The target is the bacterial peptide methionine sulfoxide reductase MsrB.

Target sequence: MTKKPKTLEEWQAQLTPEQFAVCRMQGTEHPFSGKYFKVPENPGVYHCVACDNPLFETATQFEAGCGWPSFYQPIRPDAVEEREDFSHHMHRIEVVCSECQSHLGHVFPDGPPPTGLRYCINSVALKLIETEKK

Starting minibinder: GYYEYNLSEEQEEFGENIFKEVVEEYKELVEELLEEESYYDLYHLLYSQYVMRVRKNPSVDEEEEKQYRLFLHDLIEKYL

The predicted pose of the binder on its target:
């Protein structure tokens, strides 16, 4: 559901400094500094830390070795949006949350089967909601 | 390292040689990204080029490629 866009001040009040820097200001966490760069033991769904939109399942997470959590597809095709990024003499595809437009990371064509894609996402932009076992 | 991998000494040497080739081929861009402290971009450049070269080796199957990807973590950390 679409809400009235929050102001940067409202986001800054809601998010930690690190979350704000990544999600709203397109910063990047240092490699291996986030909590999700390894595949977790328990299954679950990663949500957007800013707006709680479900983004990636742990089932699609793989160990890329690059220092950021990596997925071969989003939980649904419309959970994220893709934008061209030409910075640093590189052509890359930025990935943002479809609900709140928070910066998440980038997608690369060097991923594993079945998609061949690597969604490389900042841990700071994610919140893991583990599947409860009964 | 942060990842566990299972490679022989010969496989580690192969992976190291691939990594060195990538760094040398992209030396100017690597130096620029280091100077700018653009570590996210640097890691993705090195990862993408390394993985593509490892995949070109027909004797490397999907499971071995996974081990080489995990090994890359140590290679990048040692380089940085």
């Amino acid at each position: 559901m679409t809400k009235k866009p929050k102001t940067l001040e409202e986001w800054q009040a809601q998010l930690t400094p690190e979350q704000f820097a990544v999600c709203r200001m397109q910063g990047t966490e240092h490699p291996f500094s986030g909590k999700y760069f390894k595949v977790p033991e328990n299954p679950g769904v990663y949500h957007c830390v800013a707006c709680d939109n479900p983004l990636f399942e742990t089932a699609t997470q793989f160990e890329a070795g690059c220092g950021w959590p990596s997925f071969y597809q989003p939980i649904r095709p419309d959970a994220v949006e893709e934008r061209e990024d030409f910075s640093h003499h590189m052509h890359r595809i930025e990935v943002v949350c479809s609900e709140c437009q928070s910066h998440l990371g980038h997608v690369f064509p060097d991923g594993p089967p079945p998609t061949g894609l690597r969604y490389c996402i900042n841990s700071v932009a994610l919140k893991l909601i583990e599947t409860e076992k009964k | 390292g942060y990842y566990e991998y299972n490679l022989s000494e010969e496989q580690e040497e192969f992976g190291e040689n691939i990594f060195k080739e990538v760094v040398e081929e992209y030396k100017e861009l690597v130096e620029e990204l280091l100077e700018e402290e653009s570590y996210y971009d640097l890691y993705h450049l090195l990862y993408s080029q390394y993985v593509m070269r490892v995949r070109k080796n027909p004797s490397v199957d999907e499971e071995e490629e996974k081990q080489y990807r995990l090994f890359l973590h140590d290679l990048i950390e040692k380089y940085l």

All structures and binding changes here are computational predictions, not measurements.

## Design 1: p.Ser38Leu + p.Leu70Phe

The binder's loop residue Ser38 only grazes target His88, as Leu70 in helix 3 does target Glu63. With both replaced, the design ranks far better and becomes the best so far. Leu38 rests against His88, and Phe70 lies across target Glu63 and Gly65. Larger hydrophobic side chains probably fill loose spots, though either change could be responsible.

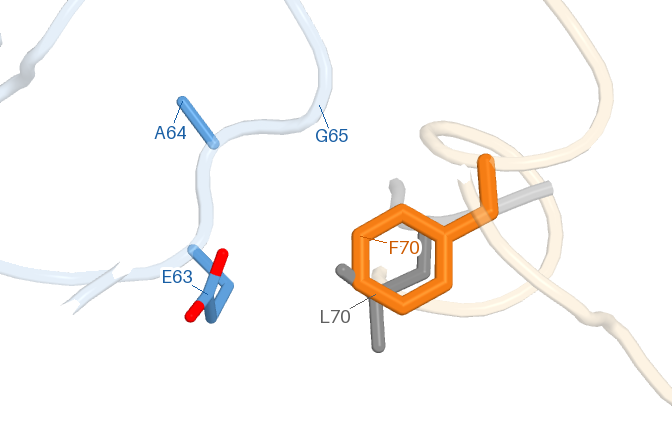
p.Leu70Phe beside target Glu63, Ala64 and Gly65, with the old side chain gray, the new one orange and target residues blue. Only one of the repeated predictions is pictured each time, with dashes for its possible hydrogen bonds; only those that persist from model to model count as bonds in the text.

## Design 2: p.Tyr47Ile + p.Phe70Tyr

Tyr47 in helix 2 hydrogen-bonds to the target's Ala64 backbone and contacts its Cys66 and Arg118; Phe70 covers target Glu63 and Gly65. This pair ranks far worse than design 1. Tyr70 preserves the ring's contacts, but Ile47 reaches only Cys66, making position 47 the likelier cause.

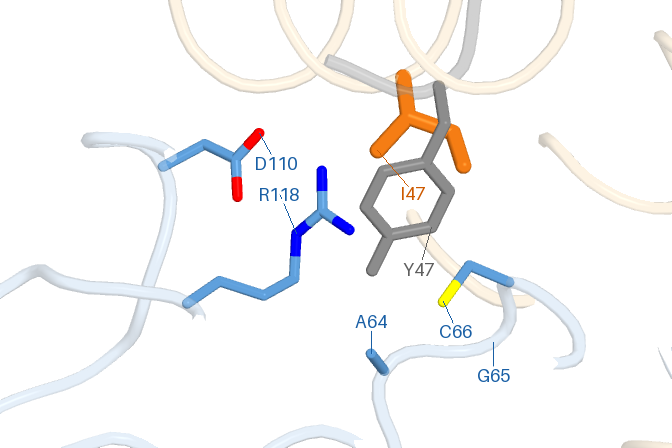
p.Tyr47Ile near target Ala64, Cys66 and Arg118.

## Design 3: p.Glu36Gln + p.Leu38Lys

Glu36 in helix 1 hydrogen-bonds to target His89, while Leu38 leans on neighboring His88. Relative to design 1, the combination is computed to be unfavorable. Lys38 still meets His88, but Gln36 has no lasting partner. The lost hydrogen bond may account for the drop.

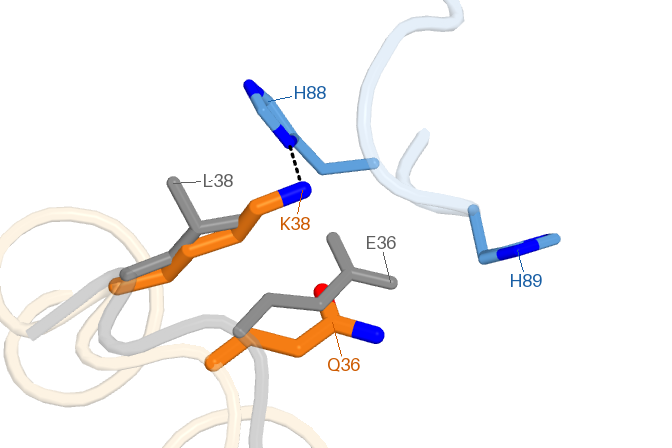
p.Glu36Gln + p.Leu38Lys beside target His88 and His89.

## Design 4: p.Tyr2Val + p.Tyr40Gln

Tyr2 in the N-terminal loop touches target Phe32 and Phe37, and its backbone hydrogen-bonds to target Lys38. Tyr40 in helix 2 contacts target Thr28, His30 and Pro31. The result ranks worse than design 1. Val2 merely brushes Lys38, while Gln40 bonds to Thr28 and meets target Trp68. These contacts apparently cannot make up for the lost aromatic surface.

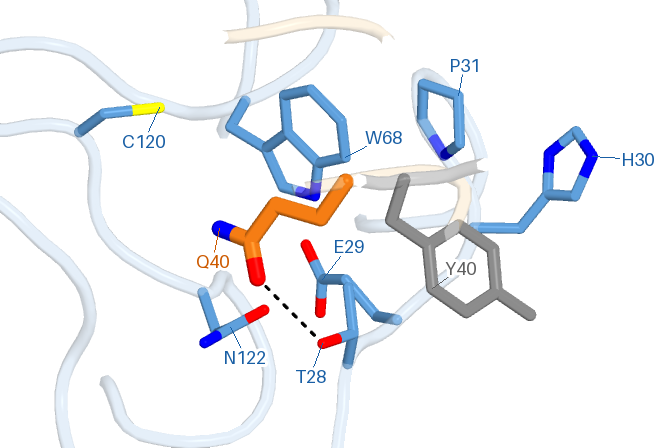
p.Tyr40Gln among target Thr28, His30, Pro31 and Trp68.

## Design 5: p.Tyr47Glu + p.His73Gln

Tyr47 spans target Ala64, Cys66 and Arg118, and His73 in helix 3 sits against target Phe32. Changing both ranks far worse than design 1. Gln73 keeps its contact, and Glu47 forms a salt bridge with Arg118 but loses Ala64. A charged carboxylate cannot donate a hydrogen bond to that backbone, which may outweigh the new ion pair.

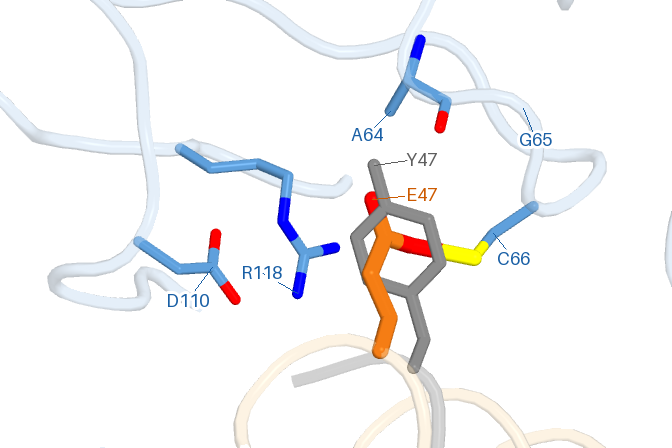
p.Tyr47Glu near target Ala64, Cys66 and Arg118.

## Design 6: p.Tyr47Phe + p.Ser48Arg

These helix 2 neighbors hydrogen-bond to the target, Tyr47 to its Ala64 backbone and Ser48 to its Asp110. The pair is computed to be strongly unfavorable against design 1. Phe47 retains the packing without the hydrogen bond, and Arg48 gains a salt bridge to Asp110 and contact with target Pro109. The missing hydroxyl is a plausible cause, as is arginine's bulk.

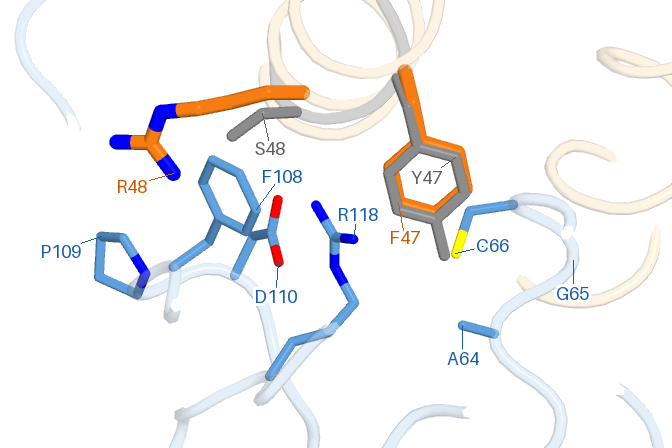
p.Tyr47Phe + p.Ser48Arg with target Ala64, Pro109, Asp110 and Arg118.

## Design 7: p.His44Trp + p.Arg55Tyr

In helix 2, His44 nestles against target Trp68 and Phe108 and hydrogen-bonds to target Arg92. Arg55 bonds to the target backbone at Asp110 and Gly111. This design ranks far worse than design 1, and the binder cannot be placed reliably. Tryptophan may be too large here, or the arginine may be missed.

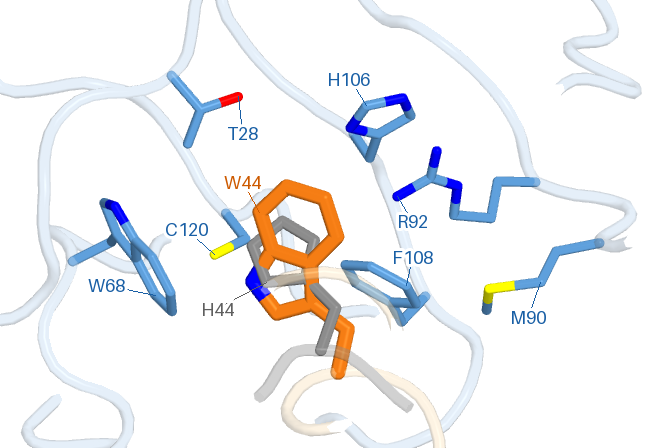
p.His44Trp among target Trp68, Arg92 and Phe108.

## Design 8: p.Asp41Trp + p.Arg55Ser

Asp41 in helix 2 touches target His88 and forms a salt bridge with target Arg92; Arg55 holds the target's Asp110 and Gly111 backbone. Against design 1, the changes are computed to be highly unfavorable. No dependable binding arrangement emerges, so blaming the lost charged anchors is only an inference.

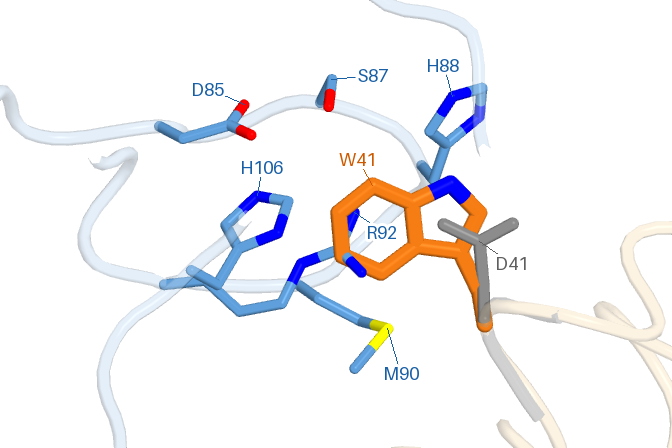
p.Asp41Trp, laid onto the earlier design's pose, near target His88, Met90 and Arg92.

## Design 9: p.Tyr3Glu + p.Leu45Tyr

Loop residue Tyr3 contacts target Phe32, Phe37, Lys38 and Gly65 and hydrogen-bonds to target Glu63. Leu45 in helix 2 hardly reaches target Met90. The variant ranks far worse than design 1. Tyr45 now packs against Met90, but Glu3 only skims Phe32. Losing the ring and putting an acid near Glu63 probably outweighs that gain.

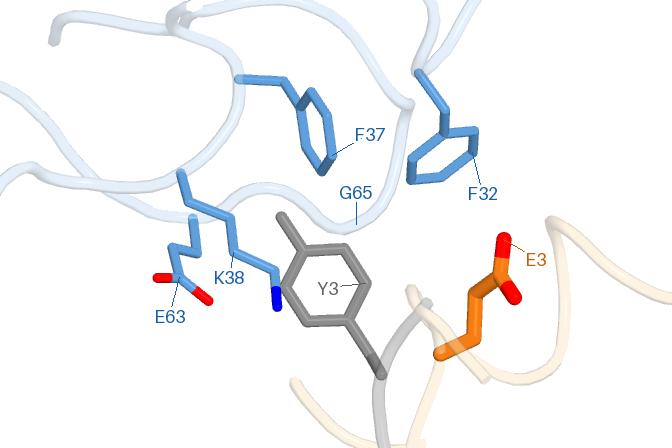
p.Tyr3Glu beside target Phe32, Phe37 and Glu63.

## Design 10: p.Leu38Arg + p.Arg69Ile

Leu38 contacts target His88, and Arg69 in helix 3 hydrogen-bonds to the target backbone at Glu63 and Ala64. Replacing them ranks far worse than design 1. The predicted complex is too uncertain to interpret, although isoleucine's side chain cannot supply arginine's hydrogen bonds.

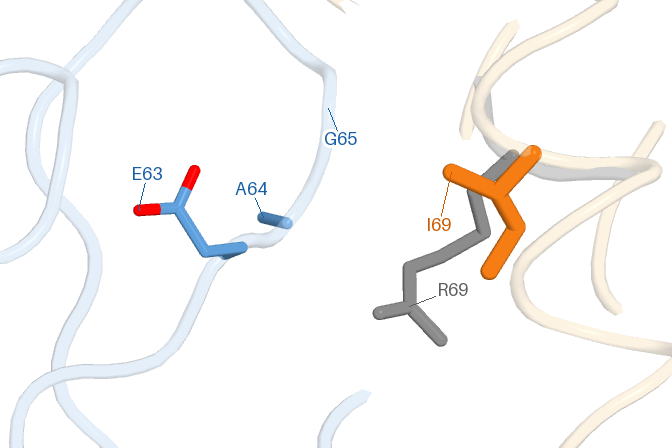
p.Arg69Ile near target Glu63, Ala64 and Gly65.

## Design 11: p.Leu29Ala + p.Arg69Val

Leu29 in helix 1 rests on target His89, while Arg69 engages the target's Glu63 and Ala64 backbone. This also ranks far worse than design 1, with no trustworthy placement. Removing Arg69 is the suspect shared with design 10, but neither design isolates it.

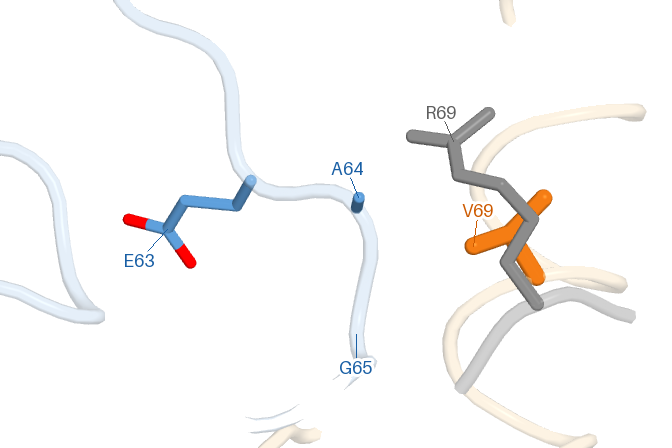
p.Arg69Val near target Glu63, Ala64 and Gly65.

## Design 12: p.His44Asn + p.Glu64Leu

His44 contacts target Trp68, Arg92 and Phe108, whereas Glu64 in helix 3 has no persistent target partner. The pair is computed to be strongly favorable over design 1 and is carried forward in the best design so far.

Asn44 keeps Phe108 and hydrogen-bonds to target Arg118; Leu64 remains out of steady contact. Binder Leu29 and Leu33 now meet target Met90, and binder Tyr40 gains Trp68 while losing its bond to target His30. The smaller residue at 44 may let the helices settle differently, though an indirect contribution from Leu64 is possible.

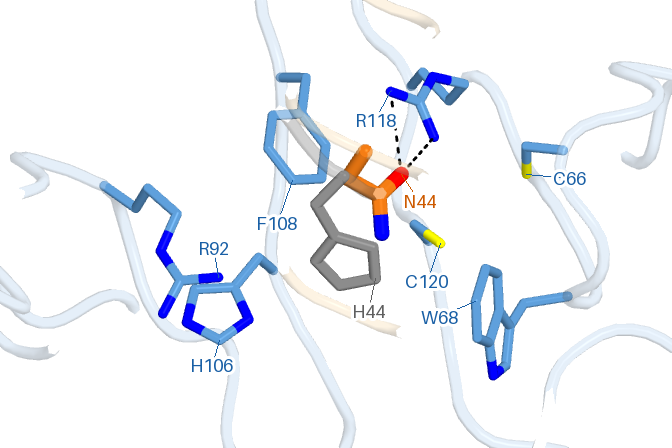
p.His44Asn among target Trp68, Arg92, Phe108 and Arg118.

## Design 13: p.Tyr3Asp + p.Tyr39Phe

Tyr3 now hydrogen-bonds to the target's Glu63 and to its Phe37 backbone, and Tyr39 in helix 2 touches target His30. The variant ranks worse than design 12. Phe39 adds contact with target Pro31, but Asp3 disengages. As in design 9, an acid seems a poor substitute for Tyr3.

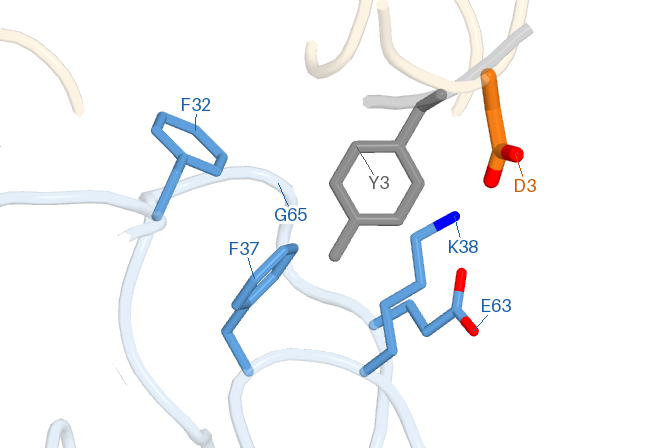
p.Tyr3Asp beside target Phe37, Lys38 and Glu63.

## Design 14: p.Tyr47Glu + p.Arg55Leu

Tyr47 bonds to the target's Ala64 backbone and contacts its Cys66, Asp110 and Arg118; Arg55 bonds to the Asp110 backbone. The outcome ranks far worse than design 12, and the binder shifts. Glu47 pairs with Arg118 but lacks the backbone bond and sits near negatively charged Asp110, while Leu55 loses steady contact. Repulsion and missing hydrogen bonds may both contribute.

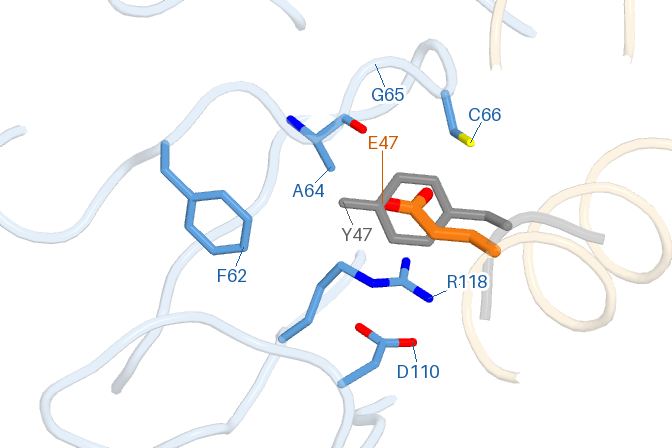
p.Tyr47Glu with target Ala64, Asp110 and Arg118.

## Design 15: p.Leu33Asp + p.Arg55Asp

Leu33 in helix 1 lies against target Met90, and Arg55 reaches the target's Asp110 backbone. Compared with design 12, the aspartates are computed to be highly unfavorable. The binder's position is unresolved, so contacts offer no explanation, though acids would seem ill suited to both nonpolar Met90 and acidic Asp110.

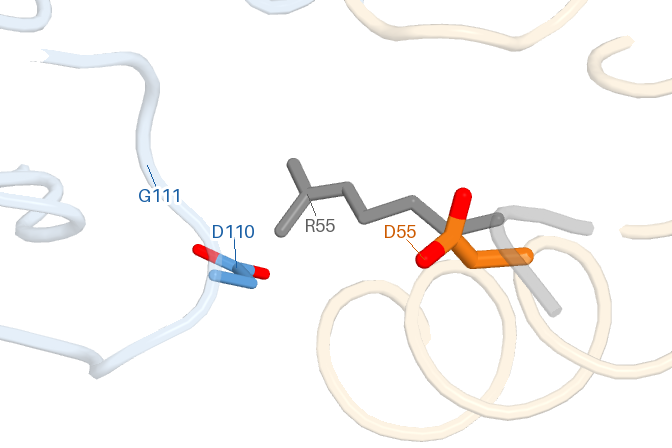
p.Arg55Asp near target Asp110 and Gly111.

## Design 16: p.Tyr47Gln + p.His73Gln

Tyr47 bonds to the target's Ala64 backbone and packs against its Arg118, while His73 touches target Phe32. This ranks about the same as design 12, which is retained. Gln47 keeps the Ala64 bond and adds one to Arg118, and Gln73 still meets Phe32. Isoleucine, glutamate and phenylalanine all lose that backbone bond, suggesting it matters more than the ring.

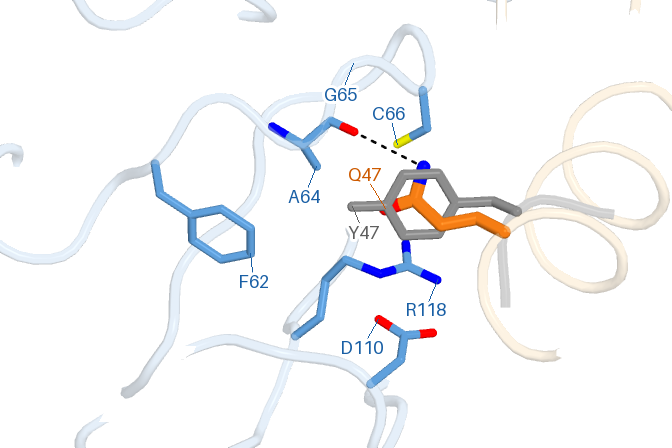
p.Tyr47Gln near target Ala64, Cys66 and Arg118.

## What the predictions favor

The overall best is design 12, carrying p.Ser38Leu + p.His44Asn + p.Glu64Leu + p.Leu70Phe. It ranks far better than the start, with a confidently predicted interface.

Final sequence: GYYEYNLSEEQEEFGENIFKEVVEEYKELVEELLEEELYYDLYNLLYSQYVMRVRKNPSVDEELEKQYRFFLHDLIEKYL

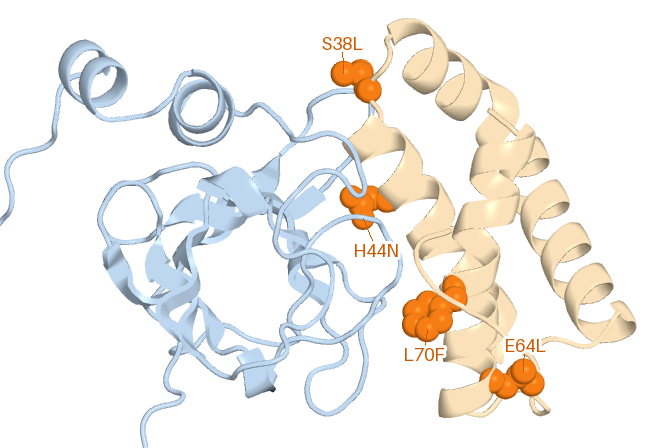
The final complex, with the target pale blue, the binder pale orange and side chains that differ from the start as orange spheres.

Because the changes come in pairs, preferences at single positions are inferences. Helix 2 carries much of the modeled interface. There the predictions favor an aromatic Tyr40, acidic Asp41 facing target Arg92, and compact, polar Asn44 beside target Phe108 and Arg118. They also favor side chains that donate hydrogen bonds to the target's loop backbones: tyrosine or glutamine at binder position 47, and arginine at 55 and 69.

Around these, the predictions favor aromatic rings at binder positions 2, 3 and 70, and leucines at 29, 33 and 38 against the target's His88 to Met90 loop. They argue against acids at binder positions 3 and 47, bulky replacements at 41, 44 and 48, and giving up a hydrogen bond to the target backbone for a salt bridge.